# Fitting an antibody to a helix and loop of PrtN

The site studied here, on the pyocin activator protein PrtN from Xanthomonadaceae, posed a problem of mixed chemistry. A helical surface placed acidic side chains near a phenylalanine and several small residues, while the neighboring loop offered both hydrophobic side chains and polar backbone groups. An antibody Fv had to cover the greasy patches without burying polar groups that lacked a partner. All structures and outcomes below were computed by a structure prediction model, and no binding was measured.

Target sequence: MSEDSLETKYLRTFGAVLSAAQTARILGYKSTASLAKARARGSLPFQMFLLPKRRGWFADTVDVAAFVDSAKASSGG

Starting Fv: VH: QVQLQESGPGLVKPSETLSLTCTVSGFSVSSYSVHWVRQAPGKGLEWLGVIYSGGNTAYNTPFTSRLTISVDTSKNQFSLKLSSVTAADTAVYYCARSRALALDHWGQGTLVTVSS VL: EIVLTQSPDFQSVTPKEKVTITCRASQSVLALLHWYQQKPDQSPKLLIKHAKTLLSGIPSRFSGSGSGTDFTLTINSLEAEDAATYYCQQSLQYPYTFGQGTKLEIK

Computed backbone of the complex, before any changes:
Amino acid sequence: MSEDSLETKYLRTFGAVLSAAQTARILGYKSTASLAKARARGSLPFQMFLLPKRRGWFADTVDVAAFVDSAKASSGG
Amino acid sequence: QVQLQESGPGLVKPSETLSLTCTVSGFSVSSYSVHWVRQAPGKGLEWLGVIYSGGNTAYNTPFTSRLTISVDTSKNQFSLKLSSVTAADTAVYYCARSRALALDHWGQGTLVTVSS
Amino acid sequence: EIVLTQSPDFQSVTPKEKVTITCRASQSVLALLHWYQQKPDQSPKLLIKHAKTLLSGIPSRFSGSGSGTDFTLTINSLEAEDAATYYCQQSLQYPYTFGQGTKLEIK
Repeated sequence: MSEDSLETKYLRTFGAVLSAAQTARILGYKSTASLAKARARGSLPFQMFLLPKRRGWFADTVDVAAFVDSAKASSGG
Repeated sequence: QVQLQESGPGLVKPSETLSLTCTVSGFSVSSYSVHWVRQAPGKGLEWLGVIYSGGNTAYNTPFTSRLTISVDTSKNQFSLKLSSVTAADTAVYYCARSRALALDHWGQGTLVTVSS
Repeated sequence: EIVLTQSPDFQSVTPKEKVTITCRASQSVLALLHWYQQKPDQSPKLLIKHAKTLLSGIPSRFSGSGSGTDFTLTINSLEAEDAATYYCQQSLQYPYTFGQGTKLEIK
């Protein structure tokens, strides 16, 4: 059997987009407010976006997975 | 299949505004961003900025006062305007799609020459 | 801003030889380092994403390695069609930055 990539696991669990709360939890921010400050400062490695008729900011699941994977690869090196 | 194509005038006079359009197709509905990158003749690649389909942008620092990137999602079109151009802005201009934080699809590029 | 420095700037090579191109970042970019190939009068083409993941359709003679600040692109048995300019690029933070490029020519 093969191991699913983090991208595949995240897509299965969350779908194509992450809410701000989900993004904050995945990235280890204390709150959505902390994540919002990082977004406003431009210190996230990806952009967050708005969706029609939905409140709050969202992130692309694939981008977040790529960032998390890159942090794992670096720490193992 | 992901496709991007740049279009616009190939010649722009100094001090005027360079205006380009990137027409896109084949992206998934989830989200997409378009980056603009340019390359002066015989030189390397220079990242100009990015726009997401929701309209939020980030610009490379030297261009923050002259560059505007915009999107018309109903037409699947992204636009770049660079004001007050000089000969230093002569370059091939590319638009490119980002997925998983990598620029995985590029347009063919369009040469813009700034000349009197 | 994160500066990427490639080495060498230029290399004239014989087919079937092994070619190594390095990219050094001024600060850690984790594994968010990508390699592009650009042939004359063509747009750049993504070869390797995330330091070492080969894109579909890219020949297996290409490989990437490294993390943090030091990265390498390797072509294990050079083909004539590999003559091109190669760029590294980081996407850890805006502005995205590219290395200055490495031009490979066939001897």

HC and LC denote the antibody's heavy and light chains, and numbering is sequential along each chain. Each variant was built on, and compared with, the best design so far, called the reference.

## The helical face and the loop beside it

The first variant changed HC alanine 100 to phenylalanine and LC leucine 32 to histidine, and predicted binding was greatly reduced. In the reference, the backbone of HC Ala100 in CDR-H3 made a hydrogen bond to target Asp63, and LC Leu32 in CDR-L1 rested on target Ser70. The variant could not be placed reliably on the target. A phenyl ring may have been too large where the backbone approached so closely, or histidine too polar a substitute for leucine.

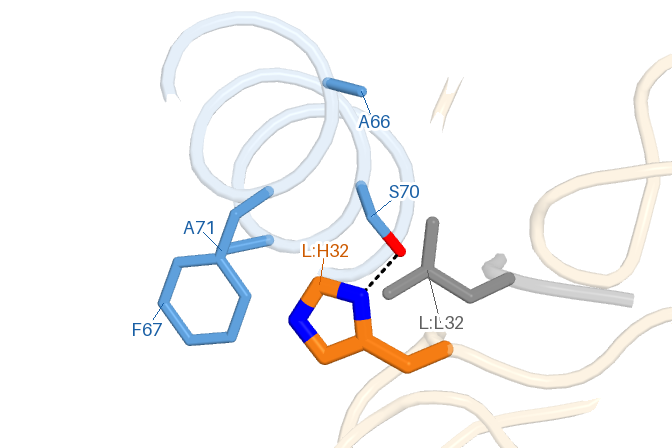
LC leucine 32 to histidine beside target Ala66, Phe67, Ser70 and Ala71, with the old side chain gray, the new one orange and the target residues blue. Only one of the repeated predictions is pictured each time, with dashes for its possible hydrogen bonds; the text goes by what most predictions agree on, which may be fewer bonds.

Mutating HC tyrosine 52 to leucine together with LC alanine 31 to serine sharply reduced predicted binding. HC Tyr52 in CDR-H2 had done two jobs, lying against target Gln47 and Phe49 while hydrogen bonding to the Gln47 backbone. LC Ala31 had touched target Ser70. No dependable binding geometry emerged for the variant. Losing the flat ring and its hydroxyl was a plausible cause, although the added polarity at LC position 31 could have contributed.

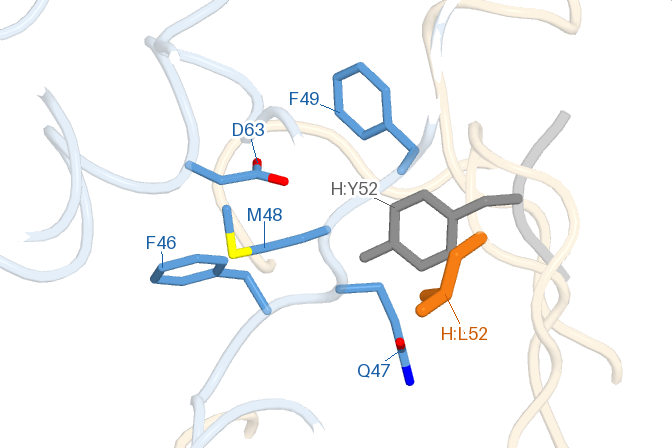
HC tyrosine 52 to leucine, laid onto the reference pose, with target Phe46, Gln47, Met48, Phe49 and Asp63.

With HC serine 30 to tryptophan and HC asparagine 56 to glutamine, predicted binding was essentially unchanged. HC Ser30 in CDR-H1 had only grazed target Val17, whereas tryptophan reached target Leu51. In CDR-H2, HC Asn56 had hydrogen bonded to the backbone of target Met48; the longer glutamine gave up that bond and lay against target Phe49, Leu50 and Trp57. New packing may have offset the lost bond, and neither mutation was kept.

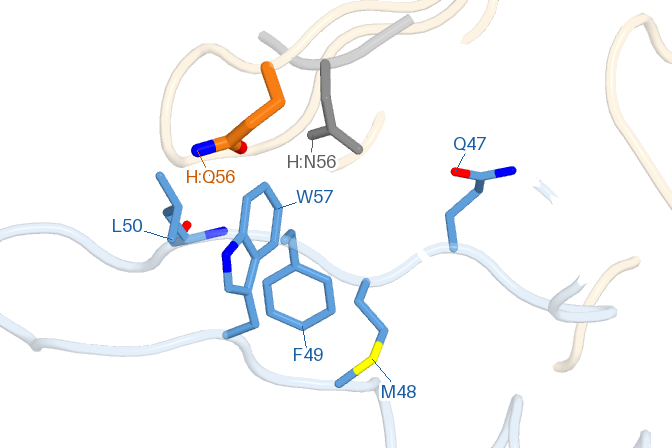
HC asparagine 56 to glutamine near target Gln47, Met48, Phe49, Leu50 and Trp57.

For HC serine 31 to tyrosine combined with LC leucine 30 to lysine, predicted binding was severely reduced. HC Ser31 had touched target Phe49, and LC Leu30 had covered target Phe67, Ser70, Ala71 and Ser74 along the helix. The variant's position on the target was uncertain. A charge on that uncharged patch would be costly to bury, but crowding by the tyrosine was also possible.

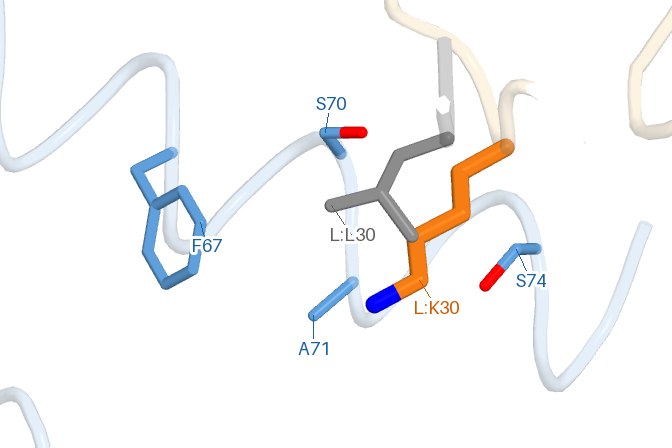
LC leucine 30 to lysine beside target Phe67, Ser70, Ala71 and Ser74.

Changing HC alanine 100 to valine and LC serine 91 to leucine left predicted binding much reduced. HC Ala100 had held its backbone against target Asp63, while LC Ser91 in CDR-L3 had just brushed target Pro45. No trustworthy complex was obtained. Both larger residues tried at HC position 100 had now fared badly, suggesting limited room, though each came with a second mutation.

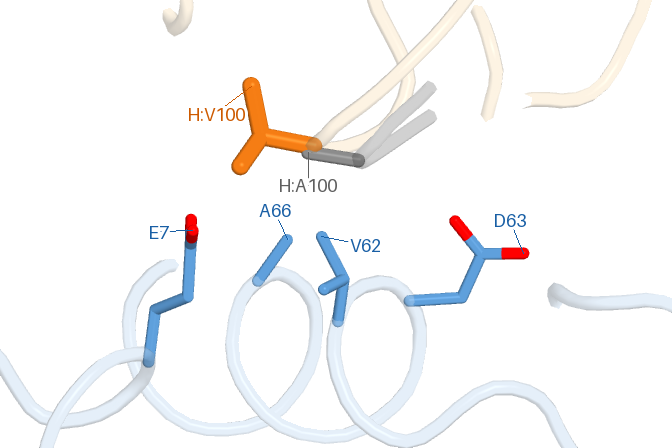
HC alanine 100 to valine near target Glu7, Val62, Asp63 and Ala66.

## The loop backbone and the acidic patch

On its own, HC asparagine 56 to threonine left predicted binding about the same. The hydrogen bond to the target Met48 backbone gave way to one with the Leu50 backbone, and threonine lay against Phe49. Meanwhile, HC Tyr52 lost its bond to target Gln47. The gains and losses seemed to cancel, and the starting design remained the reference.

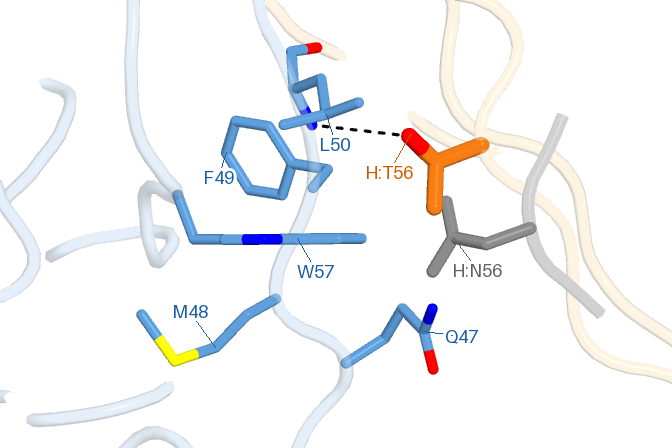
HC asparagine 56 to threonine with target Gln47, Met48, Phe49, Leu50 and Trp57.

Next came HC arginine 99 to tyrosine with LC alanine 31 to isoleucine, which strongly reduced predicted binding. HC Arg99 in CDR-H3 had formed a salt bridge with target Glu7 and leaned on Val62. Tyrosine still reached both, but offered Glu7 a neutral hydrogen bond in place of an opposite charge. LC Ile31 kept the contact with target Ser70 and added Ala73. The lost charge pair was the likelier cause, although the bulkier isoleucine could not be excluded.

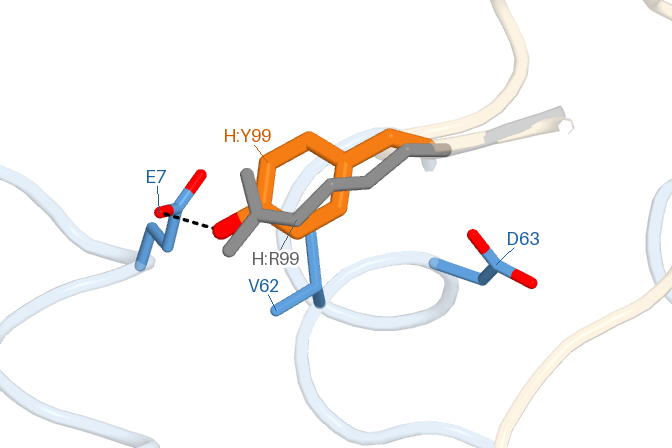
HC arginine 99 to tyrosine beside target Glu7, Val62 and Asp63.

A variant carrying HC asparagine 56 to leucine and HC arginine 99 to phenylalanine had greatly reduced predicted binding. These hydrocarbon side chains could supply neither the hydrogen bond to target Met48 nor the salt bridge to Glu7, and the model found no convincing arrangement. This again suggested that the arginine mattered, without isolating it.

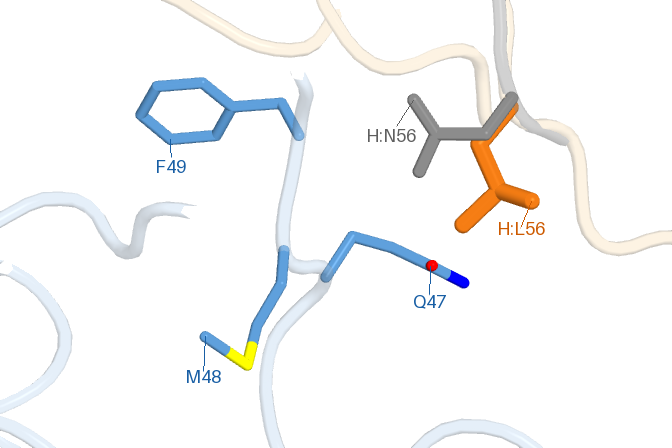
HC asparagine 56 to leucine, laid onto the reference pose, with target Gln47, Met48 and Phe49.

## Around target Phe67 and Ser70

Pairing HC leucine 101 to valine with LC leucine 92 to threonine reduced predicted binding by a wide margin. HC Leu101 in CDR-H3 had nestled among target Phe46, Asp63, Ala66 and Phe67, with its backbone bonded to Asp63. LC Leu92 in CDR-L3 had also touched target Phe67. The variant had no reliable placement, perhaps because the shorter valine could not fill the same space, or because Phe67 lost cover from both chains at once.

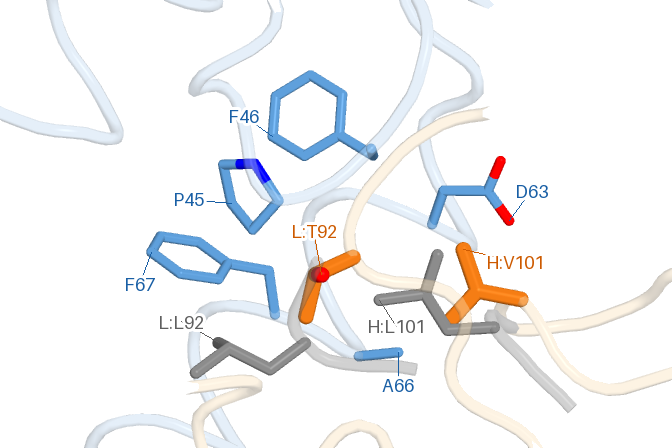
HC leucine 101 to valine and LC leucine 92 to threonine around target Pro45, Phe46, Asp63, Ala66 and Phe67.

When HC asparagine 56 to threonine was joined by LC leucine 92 to serine, predicted binding improved. Here HC Thr56 preserved the bond to the target Met48 backbone and added contact with Gln47. LC Ser92 left target Phe67 and only skimmed Leu44 and Pro45. Since the threonine alone had been neutral, the gain appeared to need the serine, by itself or in combination. A smaller side chain may have let the chains settle better, but the contacts gave no clear explanation. Both mutations entered the reference.

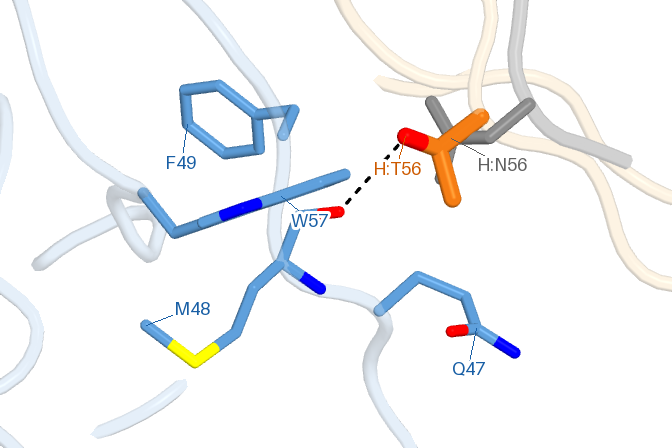
HC asparagine 56 to threonine beside target Gln47, Met48, Phe49 and Trp57.

The single mutation LC leucine 32 to serine greatly reduced predicted binding. Without the leucine that had rested on target Ser70, the complex could not be modelled with confidence. This isolated LC Leu32 as important despite its modest contact. Its hydrophobic bulk may have supported the surrounding loops, which would also fit the earlier histidine variant.

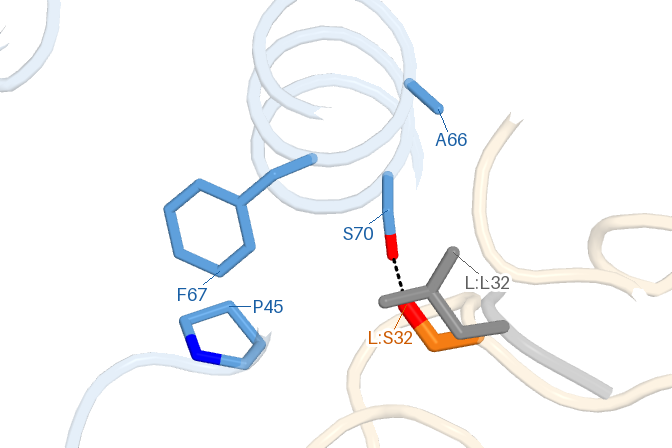
LC leucine 32 to serine near target Pro45, Ala66, Phe67 and Ser70.

## The CDR-H2 and CDR-L1 flanks

With HC threonine 56 to aspartate and LC leucine 30 to tyrosine, predicted binding was sharply reduced. HC Asp56 lost the bond to target Met48, instead touching Trp57 and bonding to Gln47 through its own backbone. HC Tyr52 also lost its bond to the target Gln47 backbone. LC Tyr30 covered target Phe67, Ser70 and Ser74, as leucine had in the reference. Aspartate's charged side chain cannot donate a hydrogen bond and may have suited the loop poorly, but the tyrosine could also have carried a cost.

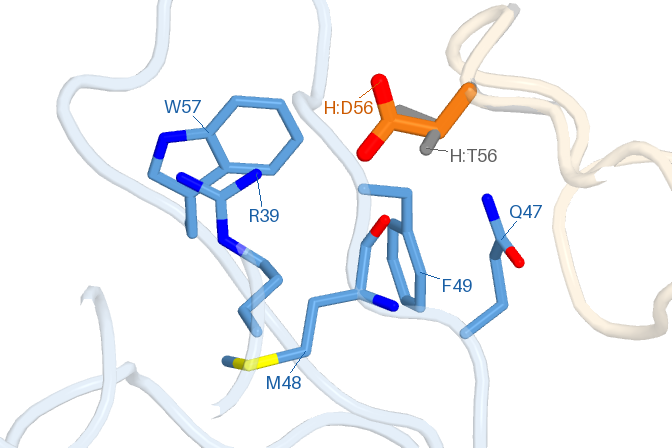
HC threonine 56 to aspartate with target Arg39, Gln47, Met48, Phe49 and Trp57.

Mutating HC tyrosine 52 to tryptophan and LC serine 28 to tyrosine reduced predicted binding. HC Trp52 still lay against target Gln47 and Phe49 and reached Asp60, but lacked the hydrogen bond to Gln47. LC Tyr28 in CDR-L1 turned a glancing contact with target Ser74 into a firmer one. Elsewhere, HC Thr56, HC Leu101 and LC Leu30 lost their packing against target Gln47, Phe67 and Ser74, respectively. The added bulk may have shifted the whole interface.

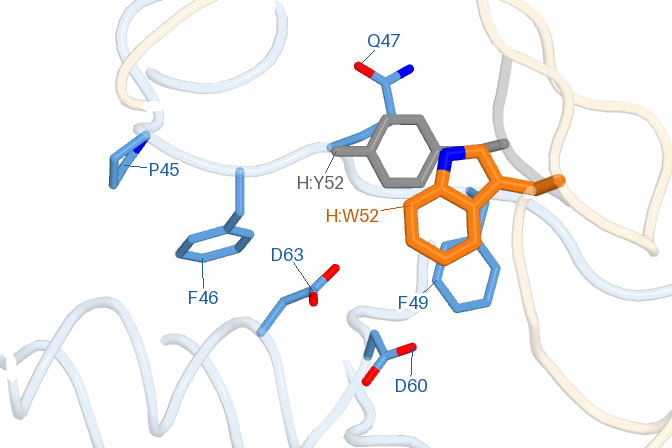
HC tyrosine 52 to tryptophan among target Pro45, Phe46, Gln47, Phe49, Asp60 and Asp63.

HC serine 53 to tyrosine, made alone in CDR-H2, improved predicted binding. Neither residue held a consistent contact with the target, so the contacts did not explain the gain. The tyrosine was carried forward into the reference.

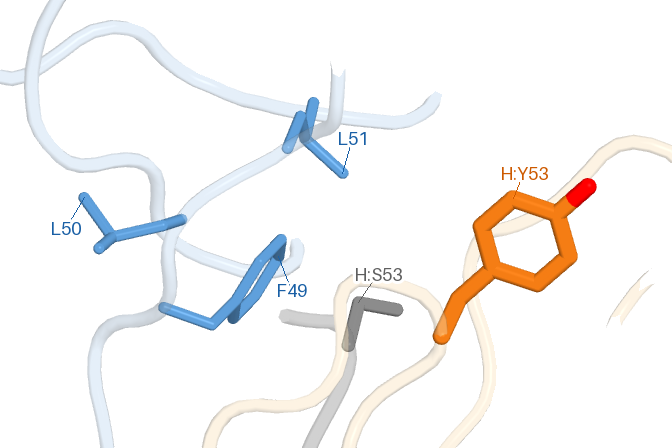
HC serine 53 to tyrosine near target Phe49, Leu50 and Leu51.

Changing HC alanine 102 to serine and LC leucine 30 to phenylalanine gave improved predicted binding, and both were kept. HC position 102 in CDR-H3 had no stable target contact before or after. LC Phe30 stayed on target Phe67 and Ser70 and exchanged Ser74 for Ala71. Across the interface, HC Tyr53 now lay against target Val17 and Phe49 and hydrogen bonded to Asp60. A nonpolar ring plausibly suited target Phe67, but an indirect effect of the serine could not be separated from it.

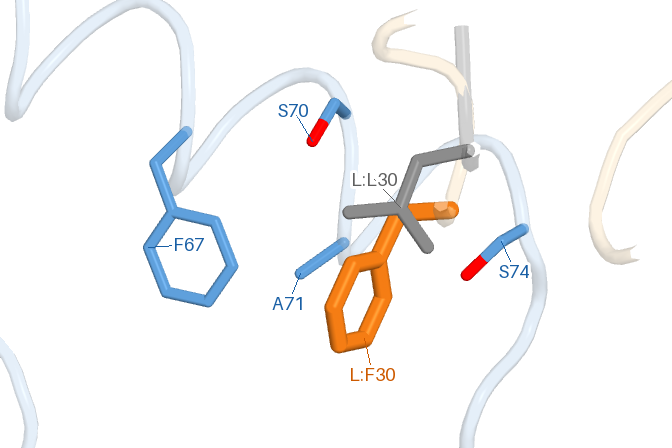
LC leucine 30 to phenylalanine beside target Phe67, Ser70, Ala71 and Ser74.

## The whole interface

The best design combined HC serine 53 to tyrosine, HC asparagine 56 to threonine, HC alanine 102 to serine, LC leucine 30 to phenylalanine and LC leucine 92 to serine. Its predicted binding was greatly improved over the start, and its interface was modelled with confidence.

Final Fv: VH: QVQLQESGPGLVKPSETLSLTCTVSGFSVSSYSVHWVRQAPGKGLEWLGVIYYGGTTAYNTPFTSRLTISVDTSKNQFSLKLSSVTAADTAVYYCARSRALSLDHWGQGTLVTVSS VL: EIVLTQSPDFQSVTPKEKVTITCRASQSVFALLHWYQQKPDQSPKLLIKHAKTLLSGIPSRFSGSGSGTDFTLTINSLEAEDAATYYCQQSSQYPYTFGQGTKLEIK

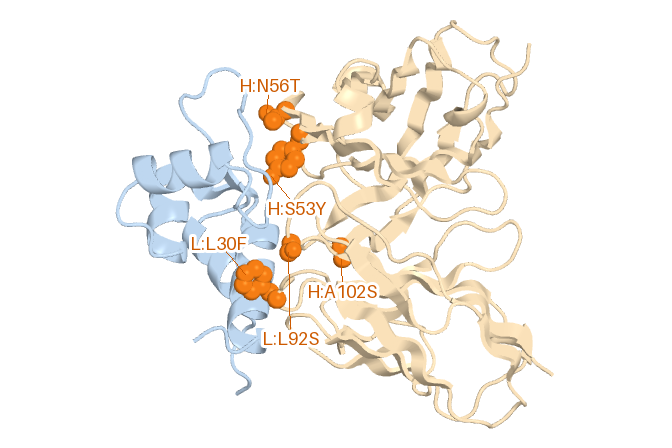
The final complex, with the target pale blue, the Fv pale orange and the side chains that differ from the start as orange spheres.

On the target's helical face, the predictions favored keeping a positive charge at HC Arg99 opposite Glu7, a small residue at HC position 100, and HC Leu101 against Phe46 and Phe67, with the backbones of the latter two HC residues bonded to Asp63. Around target Phe67 and Ser70, they favored the nonpolar set of LC Phe30, Ala31 and Leu32, with a small serine at LC position 92 alongside HC Thr56.

At the target loop, they favored neutral side chains that could both pack and hydrogen bond. In the final model, HC Tyr52, Tyr53 and Thr56 all lay against target Phe49, bonding respectively to Asp63, Asp60 and the Leu50 backbone.

The clearest change to avoid was shrinking LC Leu32 to a polar residue. Less directly, because the mutations came in pairs, the predictions also disfavored replacing HC Tyr52 or Arg99, enlarging HC Ala100, shortening HC Leu101, and placing lysine at LC position 30 or aspartate at HC position 56.